Interviewer: The target is a plastid lipid-associated protein/fibrillin conserved domain-containing protein from Coscinodiscophyceae, possibly just one domain of it: MMKGTTQIATLTLTGVAQAFSPVQSVPETSPSTALGAFSLKFPEVSFPGIQDGKRKSLKKKILTLAAETKRGLTATVEQKAEMQELFADLEQLNPTRNPLRTDKPSVNGDWSLDYTTSDSILGKGGFERIGPIVQTIDTTTLSAKNSEVVRYGVIDVPRSVTAELSPVDGKFTDVKFKRFTFWDNIGFDAPEMKFRGALDVTYLDDEVRLTRGDKGNIFVLTRME

The starting design is a 63-residue minibinder: DDDDFDELRRAFQEAMRKSLTPEQRRALGEIAREFGEDVDNPDDIYDLFFKFFIKPFFDFFFF

Predicted starting complex, target first:
Amino acid sequence: MMKGTTQIATLTLTGVAQAFSPVQSVPETSPSTALGAFSLKFPEVSFPGIQDGKRKSLKKKILTLAAETKRGLTATVEQKAEMQELFADLEQLNPTRNPLRTDKPSVNGDWSLDYTTSDSILGKGGFERIGPIVQTIDTTTLSAKNSEVVRYGVIDVPRSVTAELSPVDGKFTDVKFKRFTFWDNIGFDAPEMKFRGALDVTYLDDEVRLTRGDKGNIFVLTRME
Amino acid sequence: DDDDFDELRRAFQEAMRKSLTPEQRRALGEIAREFGEDVDNPDDIYDLFFKFFIKPFFDFFFF
Repeated sequence: MMKGTTQIATLTLTGVAQAFSPVQSVPETSPSTALGAFSLKFPEVSFPGIQDGKRKSLKKKILTLAAETKRGLTATVEQKAEMQELFADLEQLNPTRNPLRTDKPSVNGDWSLDYTTSDSILGKGGFERIGPIVQTIDTTTLSAKNSEVVRYGVIDVPRSVTAELSPVDGKFTDVKFKRFTFWDNIGFDAPEMKFRGALDVTYLDDEVRLTRGDKGNIFVLTRME
Repeated sequence: DDDDFDELRRAFQEAMRKSLTPEQRRALGEIAREFGEDVDNPDDIYDLFFKFFIKPFFDFFFF
């Protein structure tokens, strides 16, 4: 019984706009008024690499929607549909051919979950997750760790699971759960044959990772420092 | 499905029995009472908290 999905968005705020060129046009007379947001406020700039500008715009929309929906917990049907479209659009602009390559381990590091459609990961109808939901990936040791803190009444309990990665190709890996840990001192090994999953990395850049799961869930993650 | 969780439940119960401190046991009892559970047997506390701690992890890792 495996479900291969991995995504959590972060972060914050915005990517950053260092790639923009300045705009020097003078606003034309448009009707006016009421709209400071009228199109004259949007720079119409041709960047070197039009795809970089598209990525930046899509990432901003995705991360804004992720934050507005509290990681997806409060997403309406319309907001979920909007995220599916934005997600697919960003996937078409994936700059990283082999995200799981070990000789340039760009996927390695700590990732925060900013958005998912998975009700169980969100804890929908259950206990609040406190702080970031984090996945650490290390392809040089073929390992990963998921960690979170869950508030049970008045007690915050850290919990984590470690796993072994078995890449199938440059973007897809099988995952085998290894050890569950709770409250720092309570741990046990996962029964090996029954707790497996997969990660399909469909987008990766310096800031954002998109992953799709085998049961149709999507995941948006951002790199933590 | 339920068989998948039975092995995990037993591993969790063994880990709890070996490693749970008295302070952690008291905290779990307080949480159980907050949810309206009156748990007389320590092993029943472990079953209660397997559902809260372990069962949701099945989807947690697939991102």

Where do they meet?

Designer: Every structure and outcome here is computed, with none measured experimentally. Binder helix 1 lies against target Ile186, Phe188 and Pro191, and helix 2 against target Tyr152, Ile155 and Trp183. Helix 3 and the phenylalanine-rich tail run past target Arg159 toward Phe177 and Phe219. Throughout, residues numbered above 100 are the target's, and the rest are the binder's.

Interviewer: What happens with tyrosine in place of Phe57 in helix 3 and tryptophan in place of Phe62 in the tail?

Designer: By the score, this mutant is level with the parent, meaning the best design so far, which therefore stays. Tyr57 keeps its neighbors, reaches target Val161 and hydrogen-bonds to the backbone of Ser160. Trp62 retains target Phe177 but leaves Arg196 and Gly197, so gains and losses may cancel.

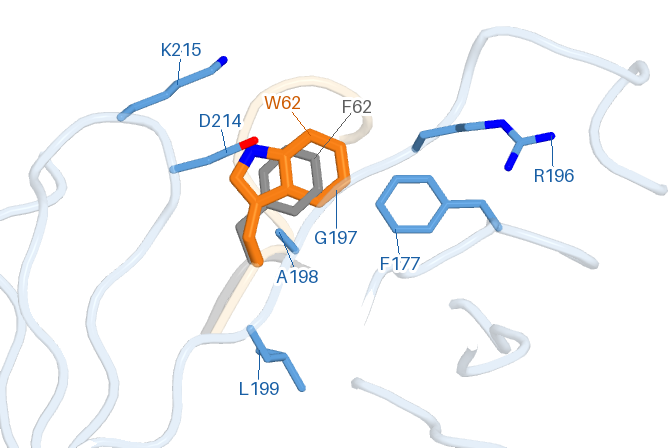
Tryptophan in place of Phe62 is shown near target Phe177, Arg196 and Gly197, with the old side chain gray, the new one orange and target residues blue. Here and below, any dashes link polar atoms that lie close in one sampled model; only those that persist from model to model count as bonds in the text.

Interviewer: And alanine in place of Glu7 in helix 1, with aspartate in place of Pro56 in helix 3?

Designer: That mutant is superior by the score and becomes the parent. Ala7 touches target Pro191 just as glutamate does. Proline has no lasting target contact, whereas Asp56 forms salt bridges with Arg129 and Arg159. Charge pairing is a plausible cause, as is removing a proline from a helix, but neither mutation is tested alone.

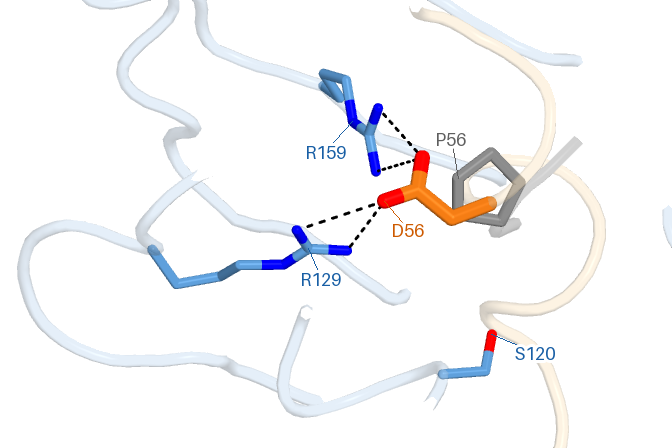
Aspartate in place of Pro56 is shown with target Ser120, Arg129 and Arg159.

Interviewer: What about tyrosine in place of both Phe60 and Phe61, where helix 3 meets the tail?

Designer: The score is essentially unchanged, and the parent stays. Tyr60 remains against target Asn146 and Glu148 but loses the backbone hydrogen bond to Asn146. Tyr61 keeps Phe177 and trades Val161 for Arg196 and Lys215. The added hydroxyls seem to be accommodated by rearrangement.

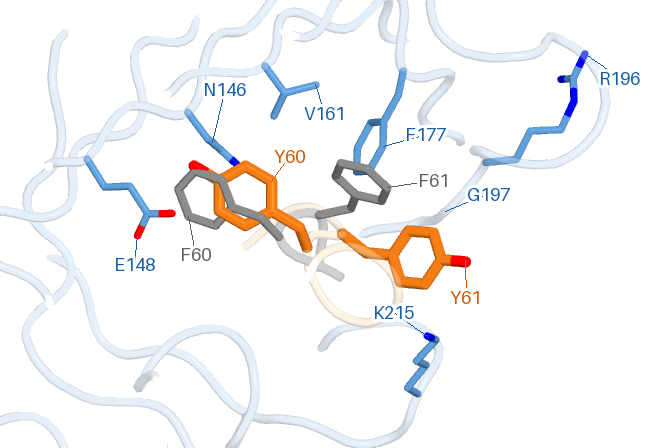
Tyrosines in place of Phe60 and Phe61 appear with target Asn146, Glu148, Val161 and Phe177.

Interviewer: Lysine in place of Phe49 in helix 3, and tyrosine in place of Phe62?

Designer: It ties by the score, so neither is kept. Lys49 gives up the ring's contacts with target Tyr152 and Phe182, while position 62 moves from Gly197 to Phe177. An aromatic at 49 appears dispensable here.

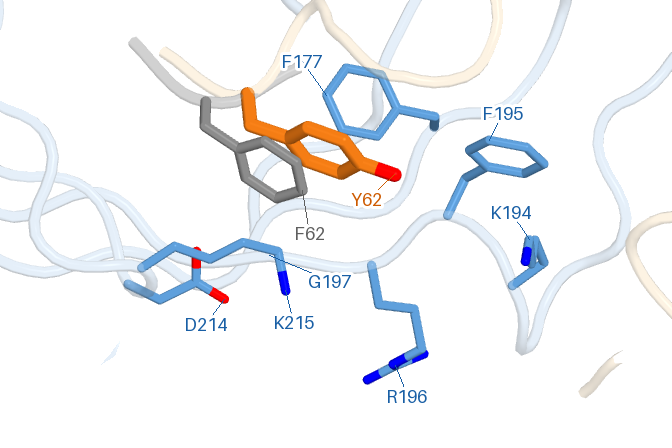
Tyrosine in place of Phe62 is drawn with target Phe177, Arg196 and Gly197.

Interviewer: How about arginine in place of Glu34 in helix 2, with isoleucine in place of Phe62?

Designer: This one scores about like the parent, which remains. Glu34 only grazes target Gly153, while the longer arginine rests on Val154. Ile62 keeps Gly197 and adds Phe177, suggesting that a branched hydrophobe can stand in for the ring.

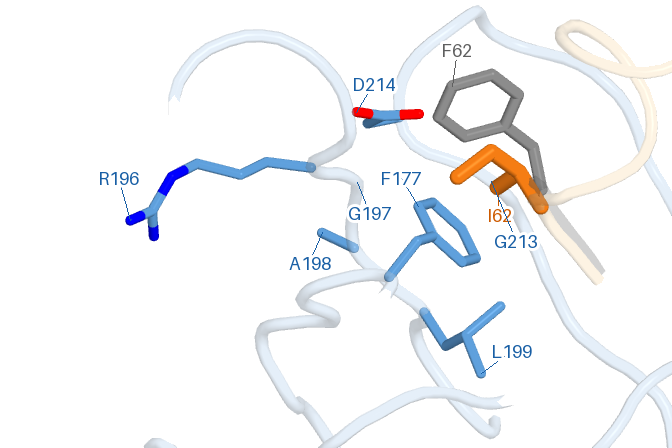
Isoleucine in place of Phe62 is shown with target Phe177, Gly197 and Leu199.

Interviewer: In helix 1, what comes of proline in place of Phe5 and arginine in place of Leu8?

Designer: The mutant is inferior by the score and is dropped. Position 5 has no stable target contact either way. Leu8 lies against target Phe188 and Phe195, but arginine meets Met193 instead, and Asp4, Ala7 and Ala11 also lose contacts. A charge may suit this greasy patch poorly, proline may distort the helix, or both.

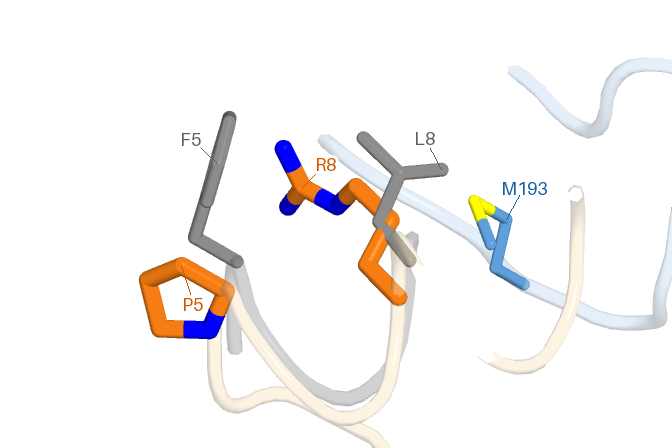
Arginine in place of Leu8 and proline in place of Phe5 appear with target Met193, the old binder overlaid on the new pose.

Interviewer: Glutamate in place of Asp4 in helix 1, and valine in place of Phe49?

Designer: They make no real difference to the score, and the parent stands. Glu4 keeps the negative charge beside target Lys194, adding a hydrogen bond to its backbone and contact with Met193. The smaller Val49 loses Tyr152 and only brushes Phe182, again suggesting that little depends on that ring.

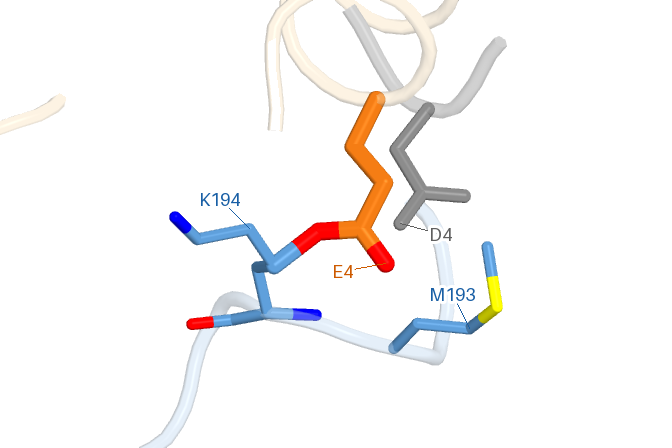
Glutamate in place of Asp4 is drawn with target Met193 and Lys194.

Interviewer: What about glutamate in place of Phe57 and glutamine in place of the terminal Phe63?

Designer: By the score it is a draw, so the parent continues. Gln63 leaves the hydrophobic pocket of target Leu113, Ile121, Phe219 and Leu221, and hydrogen-bonds to the backbones of Arg196 and Lys215. Glu57 loses Phe180 but pairs with Arg159, while Asp56 loses its salt bridges. The new polar contacts may compensate.

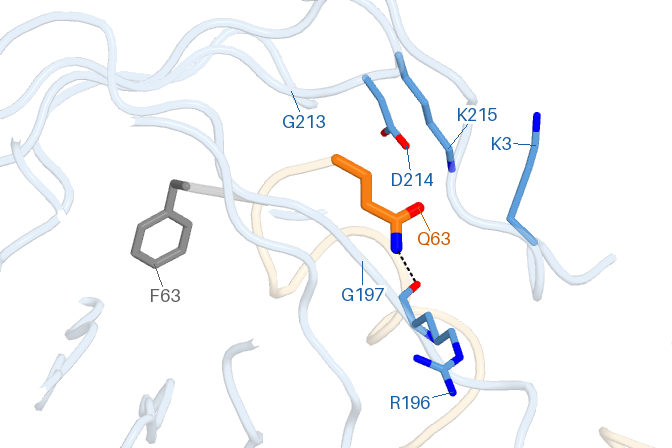
Glutamine in place of Phe63 appears with target Arg196, Gly197 and Lys215, the old binder overlaid on the new pose.

Interviewer: And lysine in place of Asp4 with isoleucine in place of Ala15, both in helix 1?

Designer: By the score, that pair is inferior, and it is set aside. Lys4 still meets target Lys194 and adds Phe195. Ile15 keeps Phe188 and adds Ile186, but Ala7 comes off Pro191. Like charges at position 4 or extra bulk at 15 might unsettle the helix despite the added contacts.

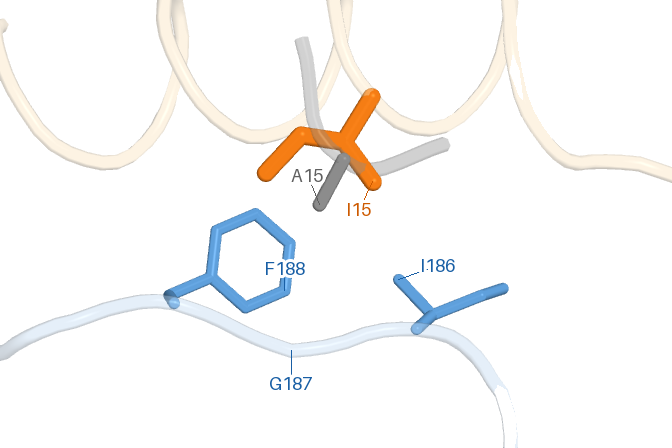
Isoleucine in place of Ala15 is shown with target Ile186, Gly187 and Phe188.

Interviewer: Leucine in place of Ile31 in helix 2, and arginine in place of Phe58 in helix 3?

Designer: The score holds steady, and the parent is retained. Leucine covers target Tyr152 and Ile155 like its isomer. Arg58 keeps only a glancing contact with Phe195, where phenylalanine packs, with no evident cost in this pairing.

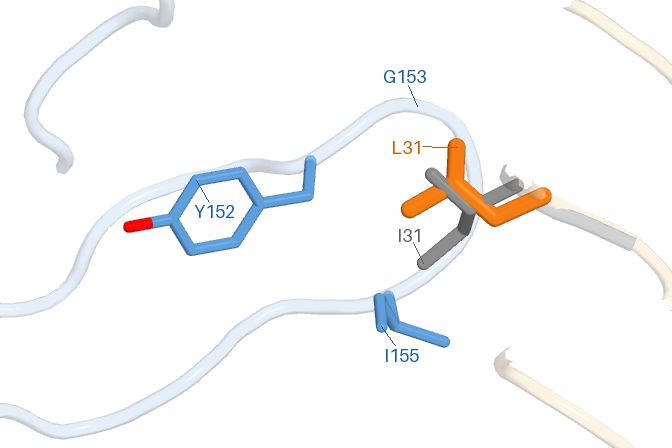
Leucine in place of Ile31 is drawn with target Tyr152, Gly153 and Ile155.

Interviewer: What about alanine in place of Leu20, in the loop after helix 1, and tryptophan in place of Phe53 in helix 3?

Designer: This mutant is far superior by the score and becomes the parent, still carrying Ala7 and Asp56. Position 20 hardly meets the target before or after. Phe53 lies against target Phe127 and Tyr152, whereas Trp53 sits against Arg159, Phe180 and Phe188. Helix 1 adjusts too: Leu8 leaves Phe188 and Phe195, and Asp4 hydrogen-bonds to the backbones of Lys194 and Phe195. A broad indole suits both aromatic neighbors and arginine, which may explain the gain, though Ala20 could contribute.

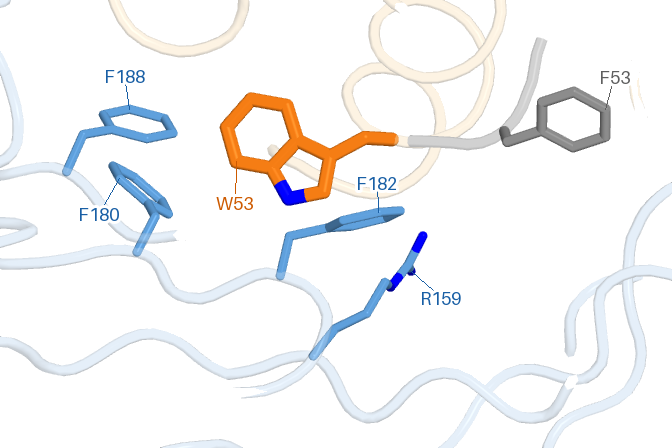
Tryptophan in place of Phe53 appears with target Arg159, Phe180, Phe182 and Phe188, the old binder overlaid on the new pose.

Interviewer: Valine in place of Met16 in helix 1, and isoleucine in place of Phe58?

Designer: The result is inferior by the score, so both are discarded. Met16 spans target Phe182 and Ile186, but the shorter valine reaches only Phe182. Ile58 still touches Phe195, though nearby Phe57 loses Phe177 and Asp59 loses its hydrogen bond to Ser118. Lost reach may matter, as may the poorer fit of beta-branched residues in helices.

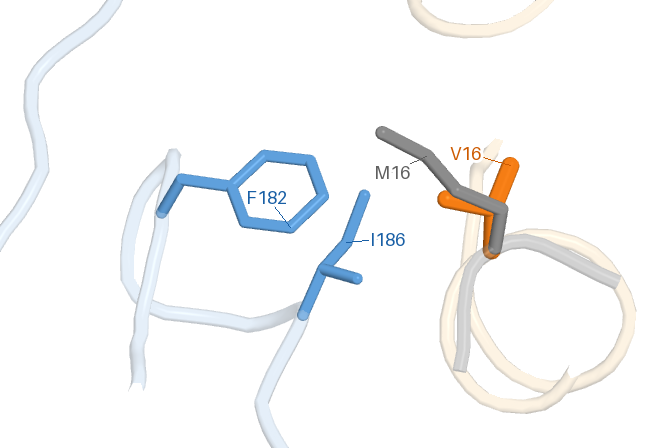
Valine in place of Met16 is shown with target Phe182 and Ile186.

Interviewer: How does asparagine in place of Ala15 fare, with valine in place of Gln24 in helix 2?

Designer: It is inferior to the parent by the score and is not kept. Asn15 puts a polar group where alanine meets target Phe188. Val24 keeps Trp183 and adds Ile186 but cannot make glutamine's hydrogen bond to Asn185. Ser19 also loses its bond to Asn185, and Met16 leaves Phe182 and Ile186. Either mutation could be loosening this region.

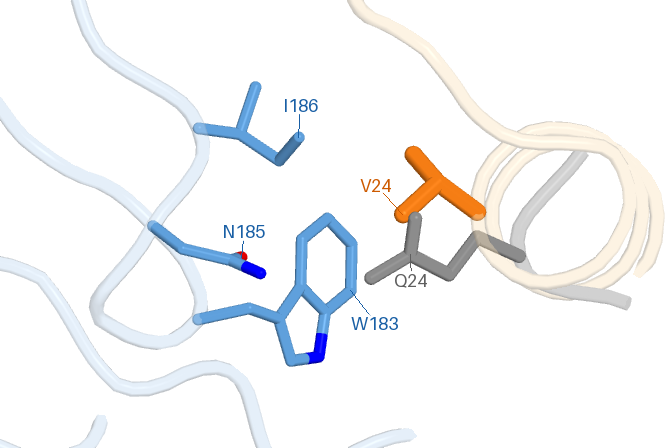
Valine in place of Gln24 is drawn with target Trp183, Asn185 and Ile186.

Interviewer: And glycine in place of Asp59 in helix 3, with tyrosine in place of Phe61?

Designer: The mutant is on a par by the score, leaving the parent in place. Glycine gives up hydrogen bonds to target Ser118 and Ser120 and a salt bridge to Lys215. Tyr61 leaves the pocket around Val161, Val175 and Phe177 and merely skims Ile121. The contacts do not explain why these losses cost so little.

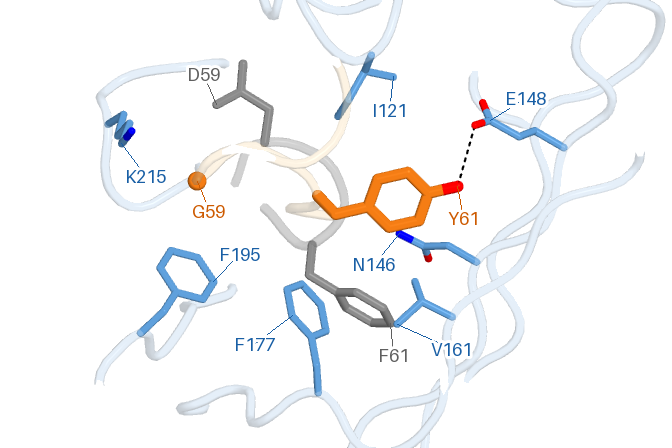
Tyrosine in place of Phe61 and glycine in place of Asp59 appear with target Ile121, Val161, Phe177 and Lys215.

Interviewer: What about glutamate in place of both Leu28 in helix 2 and Phe58?

Designer: The score marks this mutant as inferior, and the parent stays. Glu28 still lies on target Trp183, while Glu58 exchanges Phe195 for a salt bridge with Lys215. That bridge probably fails to repay the cost of putting carboxylates where hydrophobic side chains cover aromatic rings.

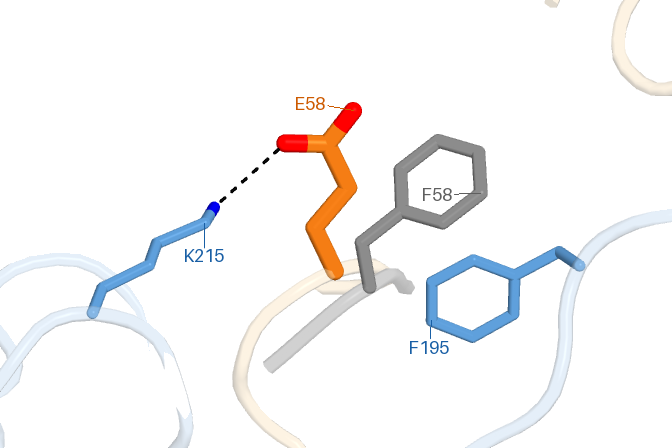
Glutamate in place of Phe58 is shown with target Phe195 and Lys215.

Interviewer: Leucine in place of Ala27 in helix 2, together with glycine in place of Asp59?

Designer: It is neither superior nor inferior by the score, and is not adopted. Leu27 keeps target Ile155 and extends to Trp183. Gly59 again forfeits aspartate's polar bonds, so either they matter little or the extra packing offsets their loss.

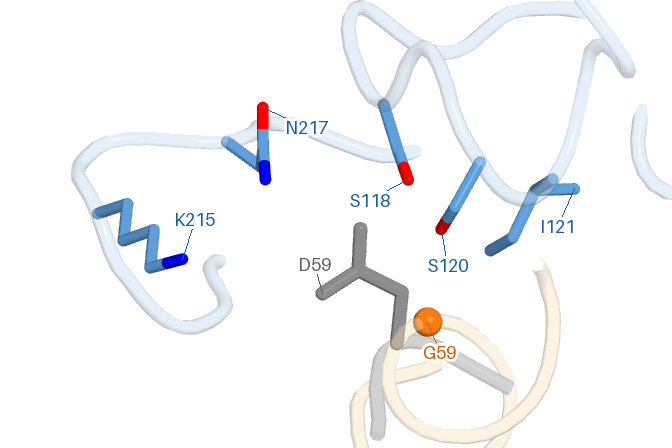
Glycine in place of Asp59 is drawn with target Ser118, Ser120, Ile121 and Lys215.

Interviewer: And asparagine in place of Phe12 in helix 1, with glutamate in place of Asp59?

Designer: The score is much the same, so the parent remains. Asn12 holds target Phe188 but loses Phe182. Glu59 hydrogen-bonds to Ser118 and Asn217, giving up Ser120 and Lys215. Trp53 leaves Arg159, but new packing by Leu8, Gln24 and Ala27 may balance the losses.

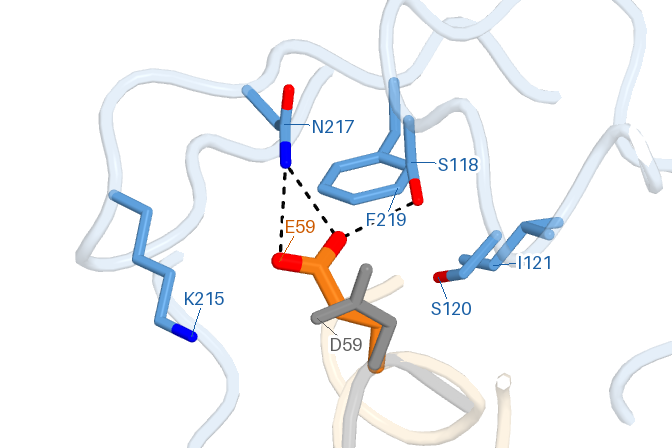
Glutamate in place of Asp59 is shown with target Ser118, Ser120, Lys215 and Asn217.

Interviewer: Which design is best overall?

Designer: The one with alanine in place of Glu7 and Leu20, tryptophan in place of Phe53 and aspartate in place of Pro56. It is far superior to the start by the score, and its interface is predicted with confidence: DDDDFDALRRAFQEAMRKSATPEQRRALGEIAREFGEDVDNPDDIYDLFFKFWIKDFFDFFFF

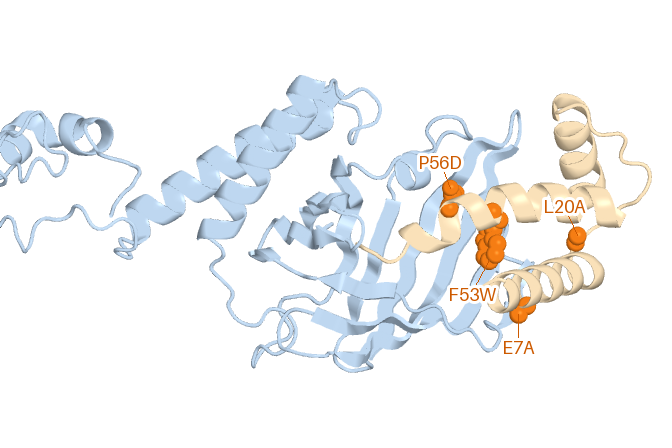
The whole final complex shows the target in pale blue, the binder in pale orange and side chains that differ from the start as orange spheres.

Interviewer: So what does this target want from a binder?

Designer: The predictions favor a broad hydrophobic face, with tryptophan at 53 against target Arg159, Phe180 and Phe188, and aspartate at 56 beside Arg129 and Arg159. Each arrives with a second mutation, so their individual credit is inferred. The favored design also has hydrophobes at 8, 16, 28 and 58, a small residue at 15, an acid at 4 near target Lys194, and glutamine at 24 bonding to Asn185. Phenylalanines 60 to 63 cover the target's strands, though they tolerate the substitutions tried, as do positions 49 and 59.

On the same paired evidence, the predictions disfavor proline at 5, positive charge at 4 or 8, larger residues at 15, valine at 16 or 24, glutamate at 28, and isoleucine or glutamate at 58.